Engineer: The target is a carboxypeptidase regulatory-like domain-containing protein from a Planctomycetota bacterium. The site spans several strands and their neighbouring loops, and the binder is a nanobody, with each chain numbered sequentially.

Target sequence: MRSRLAPVASVLAACLLLTGCQRIANVSGTVRVDGKPAKGLIVVFDPQATDAPRGVATTEGDGRYTVRRLGPGAKSGVPIGSYAVKVMADADNPASPKVPASYASGSALSFEVKGGGNTFDIDISNK

Starting nanobody: EVQLLESGGGLVQPGGSLRLSCAASGFPGRTIVYSWVRQAPGKGPEWVSGIFAGGGDTYYADSVKGRFTISRDNSKNTLYLQMNSLRAEDTAVYYCAKYDIDDSSSDIIEYRGQGTLVTVSS

Analyst: The target's strands offer Ile42, Val44, Val56, Thr58 and Met88. Its loops add Arg54, Arg68, a stretch from Leu70 to Ala74, and the acidic Asp90 and Asp92. Every structure and effect here comes from a computed prediction of the interface, not a measurement. Each variant is compared with the parent sequence, the best nanobody so far.

Engineer: In CDR3, Ile101 rests against the target's Thr58. Does p.Ile101Ser undermine what the parent sequence already does well?

Analyst: No, it is predicted to build on it, and the mutation is kept. Serine still touches Thr58 and adds a hydrogen bond, so a small polar partner probably suits that threonine. The binder's Ser106 also gains hydrogen bonds to target Glu60, while its Asp57 loses a salt bridge to target Lys86.

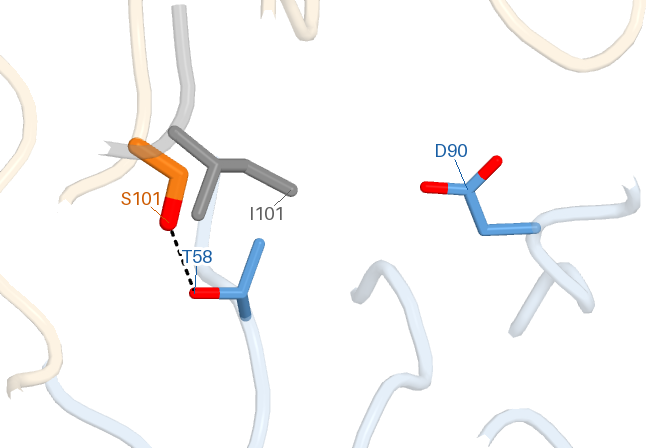
The p.Ile101Ser mutation, with the old side chain gray, the new one orange, and target Thr58 and Asp90 blue. Here and below, any dashes link polar atoms that lie close in one sampled model; the text counts only contacts that most of the models share.

Engineer: Tyr59 in CDR2 lies against target Arg54 and hydrogen-bonds to target Lys86. Give a verdict on p.Tyr59Trp: tighter, looser, or the same?

Analyst: About the same in the prediction, so the parent sequence stands. Tryptophan keeps the Arg54 contact without the Lys86 bond, suggesting that this bond is dispensable.

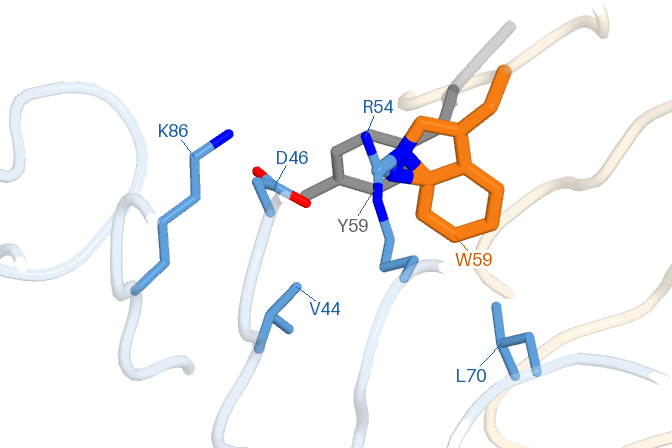
The p.Tyr59Trp mutation, with target Val44, Arg54 and Lys86.

Engineer: Gly54 in CDR2 only grazes the target's Asp90, Ala91 and Asp92. Could p.Gly54Ser weaken the interaction?

Analyst: Unlikely; it is expected to strengthen it, and Ser54 joins the parent sequence. Serine hydrogen-bonds to the backbone of Ala91. That new hold on the loop may explain the gain, even though the binder's Ser106 loses its bonds to target Glu60.

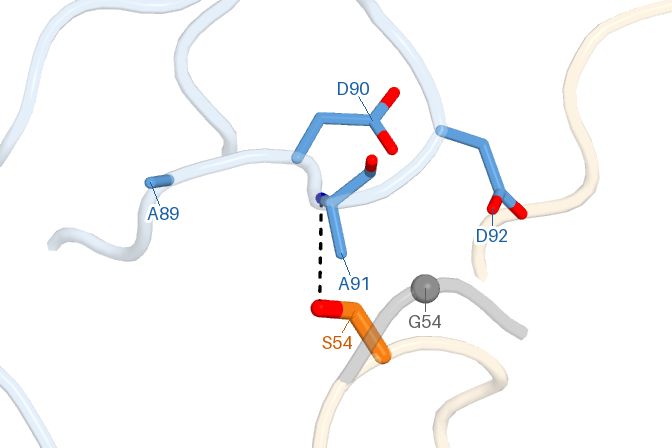
The p.Gly54Ser mutation, with target Asp90, Ala91 and Asp92.

Engineer: Ile108 in CDR3 touches target Val56 and Arg68. With p.Ile108Leu, would the binder hold on more firmly?

Analyst: No, about as firmly as before, as modelled, and isoleucine stays. Leucine reaches both of the same residues, so this spot appears to accept either hydrophobic shape.

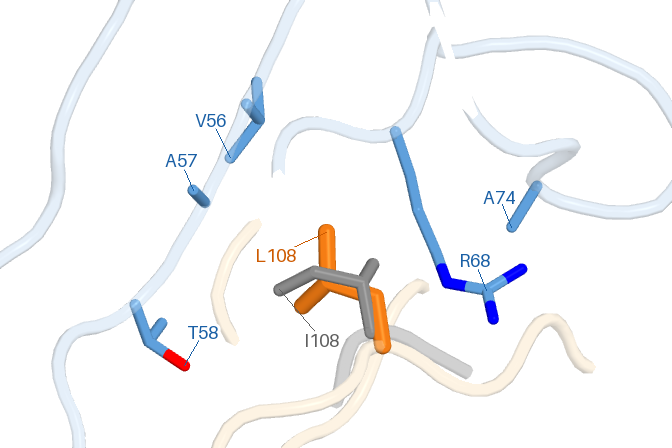
The p.Ile108Leu mutation, with target Val56 and Arg68.

Engineer: Tyr99 in CDR3 nestles against target Leu70, Gly71 and Ala74, and hydrogen-bonds to the Gly71 backbone. Rate p.Tyr99Pro: helps, hurts, or neutral?

Analyst: It hurts predicted binding badly and is dropped. No reliable model of the complex emerges, so its contacts are unknown. Proline lacks both the aromatic ring and the hydroxyl, and may also distort CDR3.

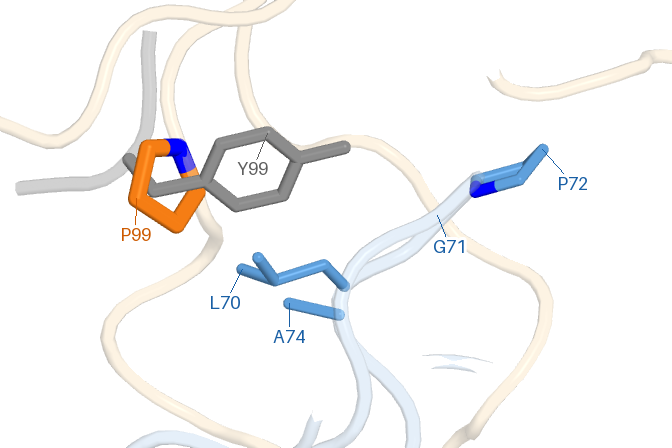
The p.Tyr99Pro variant laid onto the parent's pose, with target Leu70, Gly71 and Ala74.

Engineer: Does p.Tyr99His, which offers that same target loop a smaller ring, undermine the parent sequence?

Analyst: Yes, severely, by the prediction, so tyrosine stays. Histidine keeps the Leu70 contact and the backbone hydrogen bond, but no longer sits snugly against Gly71 or Ala74. The bond alone seems insufficient without tyrosine's broader coverage.

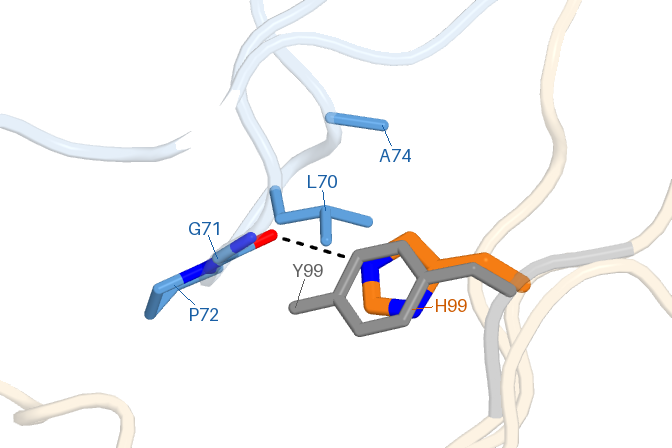
The p.Tyr99His mutation, with target Leu70, Gly71 and Ala74.

Engineer: What is the verdict on p.Tyr99Val, which swaps the ring on that loop for a short hydrophobic branch?

Analyst: Far looser, as computed, and it is not kept. Valine touches only the target's Leu70. It is probably too short to span the loop, and its side chain cannot form a hydrogen bond.

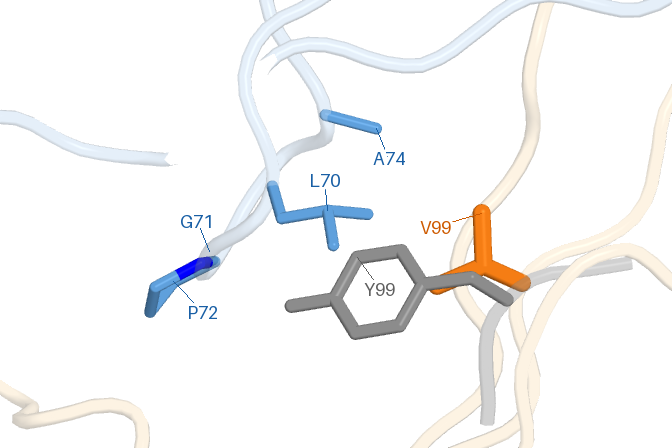
The p.Tyr99Val mutation, with target Leu70, Gly71 and Ala74.

Engineer: Glu110 in CDR3 leans on target Pro72 and hydrogen-bonds to the backbone of target Gly73. Could p.Glu110Leu weaken the interaction?

Analyst: Yes, it is predicted to weaken it, so glutamate remains. Leucine touches the target's Gly73 and Ala74 but gives up Pro72 and the hydrogen bond. The exposed backbone of this glycine-rich loop likely prefers a polar partner, though contacts lost elsewhere may contribute.

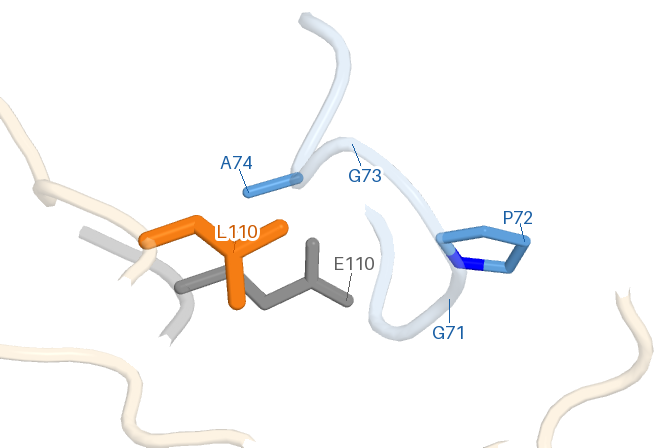
The p.Glu110Leu mutation, with target Pro72, Gly73 and Ala74.

Engineer: Val33 in CDR1 contacts target Leu70. Would p.Val33Trp give a firmer hold?

Analyst: No, the modelled hold is much less firm, and valine stays. Tryptophan reaches target Val56 as well as Leu70, but the binder's Tyr99 loses its packing against Leu70 and Gly71, and its Ile108 comes off Val56. The bulky ring seems to crowd out its own neighbours.

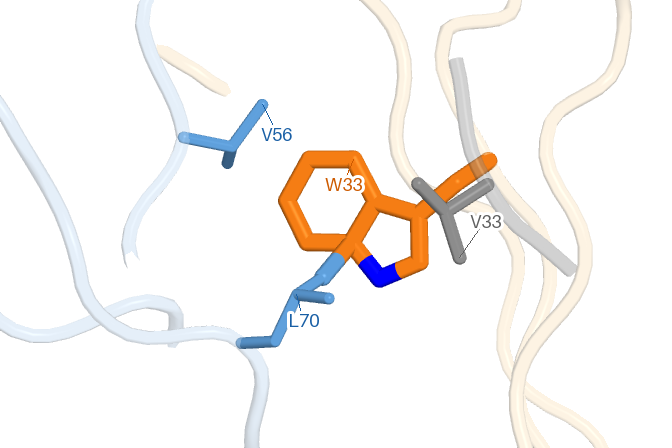
The p.Val33Trp mutation, with target Val56 and Leu70.

Engineer: Asp107 in CDR3 sits against target Arg68 in a salt bridge. Does p.Asp107Gln help, hurt, or come out neutral?

Analyst: Neutral in the prediction, leaving the parent sequence unchanged. Glutamine hydrogen-bonds to Arg68, so an uncharged polar partner can apparently stand in for the acid.

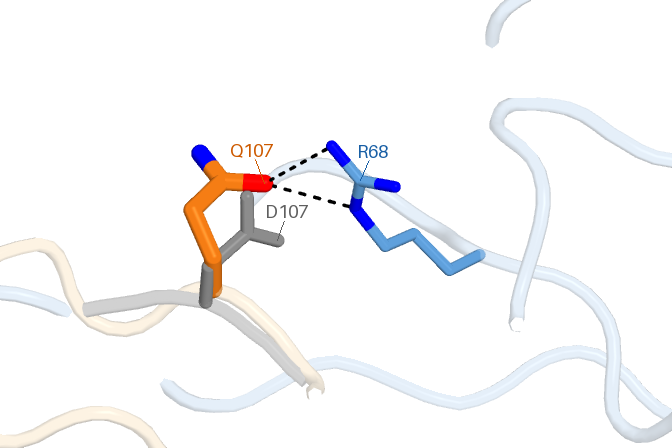
The p.Asp107Gln mutation, with target Arg68.

Engineer: The binder's Tyr59 still lies against target Arg54. Does p.Tyr59Ala undermine the parent sequence?

Analyst: Yes, predicted binding falls, and the variant is set aside. Alanine also touches Arg54, so the contacts here do not readily explain the drop. Since tryptophan is tolerated, a broad aromatic face probably covers the arginine better than a methyl group can.

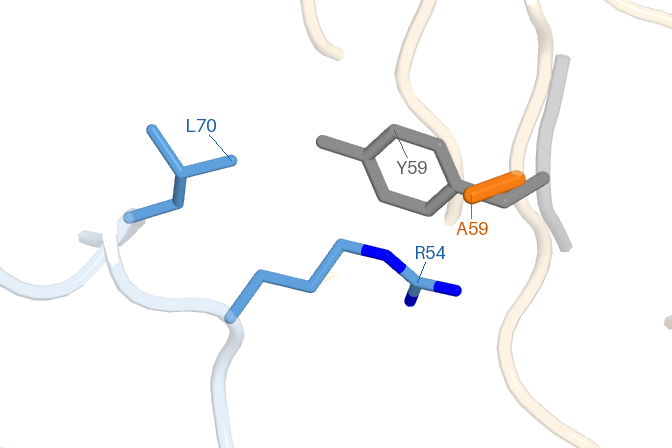
The p.Tyr59Ala mutation, with target Arg54 and Leu70.

Engineer: Ile32 in CDR1 fits against target Ile42 and Thr58. Is p.Ile32Leu tighter, looser, or the same?

Analyst: Looser, as modelled, so isoleucine is retained. Leucine meets both residues, which leaves the cause unclear. Moving the side chain's branch point may worsen the fit against the strands.

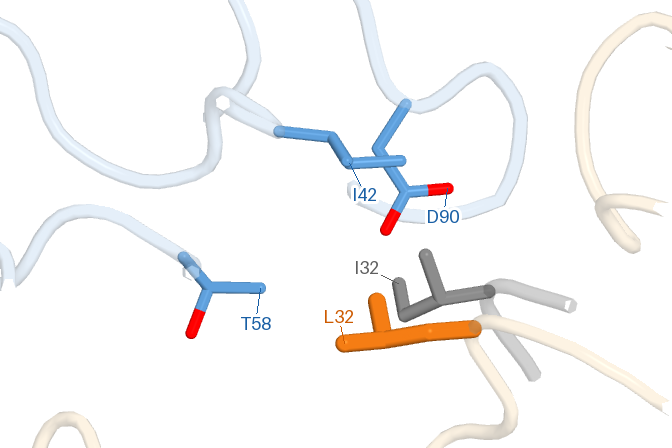
The p.Ile32Leu mutation, with target Ile42 and Thr58.

Engineer: Could p.Ile32Trp, a much larger side chain facing those two target residues, weaken the interaction?

Analyst: Yes, it is expected to weaken it greatly, and it is discarded. The binder cannot be placed on the target with confidence. Together with the leucine variant, this suggests a space that is sensitive to both shape and size.

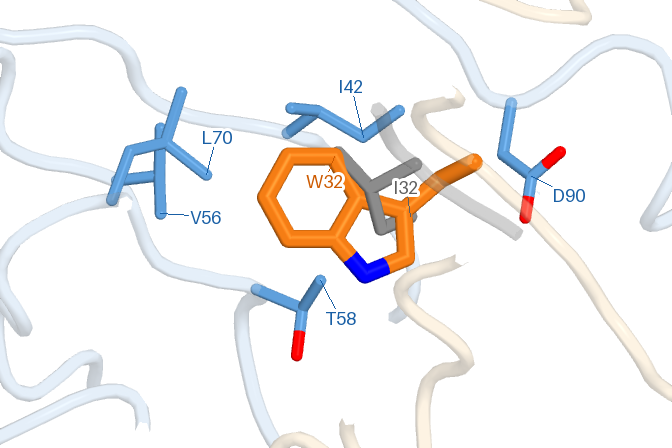
The p.Ile32Trp mutation, with target Ile42, Val56 and Thr58.

Engineer: Arg30 in CDR1 forms a salt bridge with target Asp90 and touches target Asn93. Would the binder hold more firmly with p.Arg30Trp?

Analyst: No, less firmly, by the prediction, so arginine stays. Tryptophan lies against the target's Asp92 and Asn93 but cannot form a salt bridge. A flexible, positive side chain probably suits this acidic loop better.

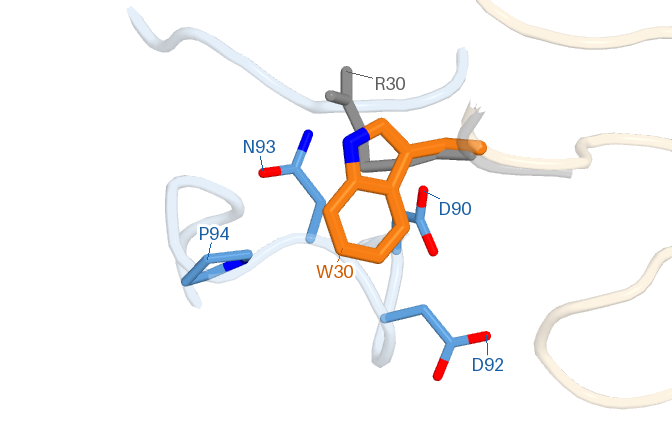
The p.Arg30Trp mutation, with target Asp90, Asp92 and Asn93.

Engineer: Tyr34 in CDR1 makes no lasting contact with the target. How does p.Tyr34Met rate?

Analyst: It helps predicted binding and enters the parent sequence. Methionine makes no lasting contact either, but the binder's Ser54 gains a hydrogen bond to target Asp90, and its Arg30 now touches target Asp92. The effect is presumably indirect, perhaps through how the binder's loops settle.

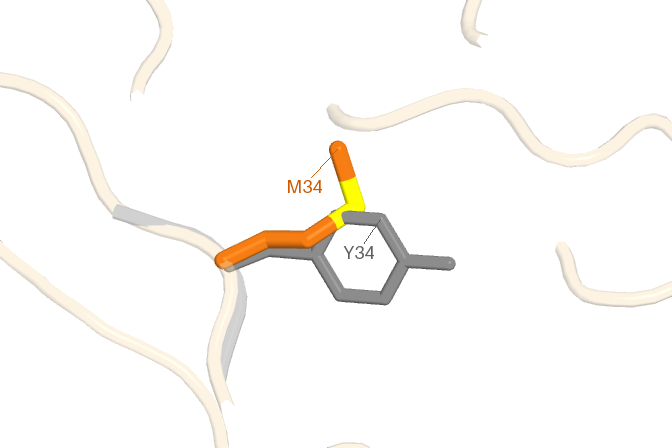
The p.Tyr34Met mutation, with no target residue near enough to draw.

Engineer: The binder's Tyr99 now touches target Leu70 and Ala74 and still bonds to the Gly71 backbone. Does p.Tyr99Thr undermine this parent sequence?

Analyst: Yes, the predicted loss is large, and tyrosine remains. Threonine reaches only Leu70, and the binder's Glu110 slips off target Pro72. A hydroxyl on so short a side chain apparently cannot replace tyrosine's reach.

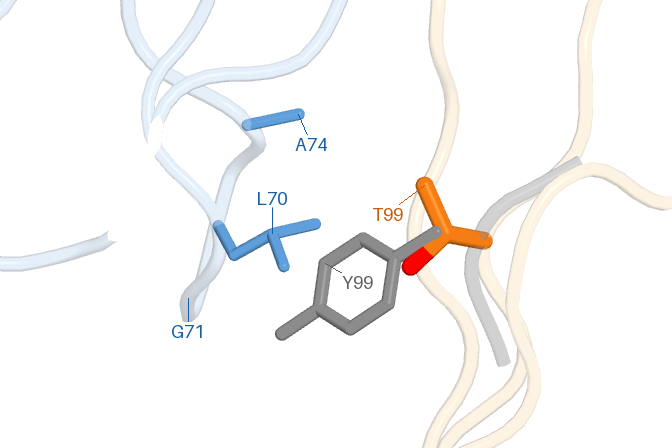
The p.Tyr99Thr mutation, with target Leu70, Gly71 and Ala74.

Engineer: In the parent sequence, Glu110 still meets the target's Pro72 and bonds to its Gly73 backbone. What is the verdict on p.Glu110Ile?

Analyst: Much looser, as computed, so it is not carried forward. There is no dependable arrangement to inspect. Like leucine, isoleucine has no side-chain group for that hydrogen bond, and branching next to the backbone may add strain.

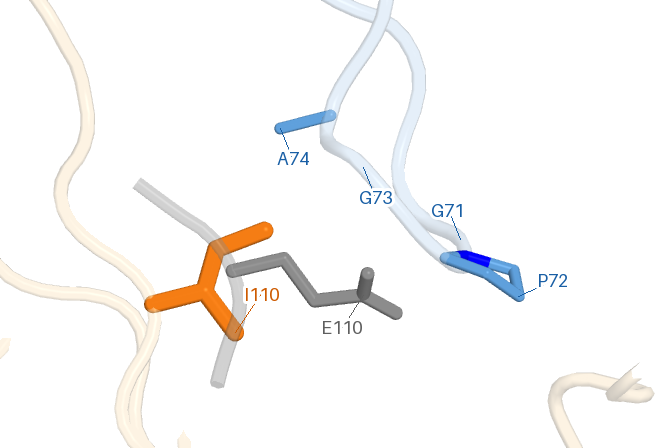
The p.Glu110Ile mutation, with target Pro72 and Gly73.

Engineer: Which design ranks highest overall?

Analyst: The one carrying p.Tyr34Met, p.Gly54Ser and p.Ile101Ser. It is predicted to bind far better than the start, with a confidently modelled interface.

Final nanobody: EVQLLESGGGLVQPGGSLRLSCAASGFPGRTIVMSWVRQAPGKGPEWVSGIFASGGDTYYADSVKGRFTISRDNSKNTLYLQMNSLRAEDTAVYYCAKYDSDDSSSDIIEYRGQGTLVTVSS

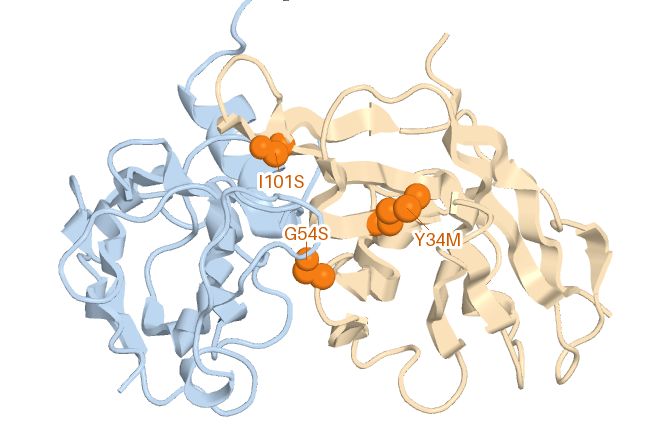
The whole final complex, with the target pale blue, the binder pale orange, and the side chains that differ from the start as orange spheres.

Engineer: What does this target want from a binder?

Analyst: The predictions favor a close fit to the target loop from Leu70 to Ala74. The binder's Tyr99 supplies a broad ring and a hydrogen bond to the backbone there, and its Glu110 supplies another such bond. On the strands they favor isoleucine at binder position 32, and against target Arg54, an aromatic ring at binder position 59.

Along the target's acidic loop, they favor the binder's positive Arg30 and small, polar Ser54. Serine also suits binder position 101, beside target Thr58, while methionine at binder position 34 seems to help indirectly. There is some freedom at binder positions 107 and 108, which accept glutamine and leucine respectively.

Within the binder, the predictions argue against shrinking Tyr99 or Tyr59, making Glu110 hydrophobic, or putting tryptophan at positions 30, 32 or 33. A larger side chain can reach more of the target and still lower predicted binding if it costs its neighbours their contacts.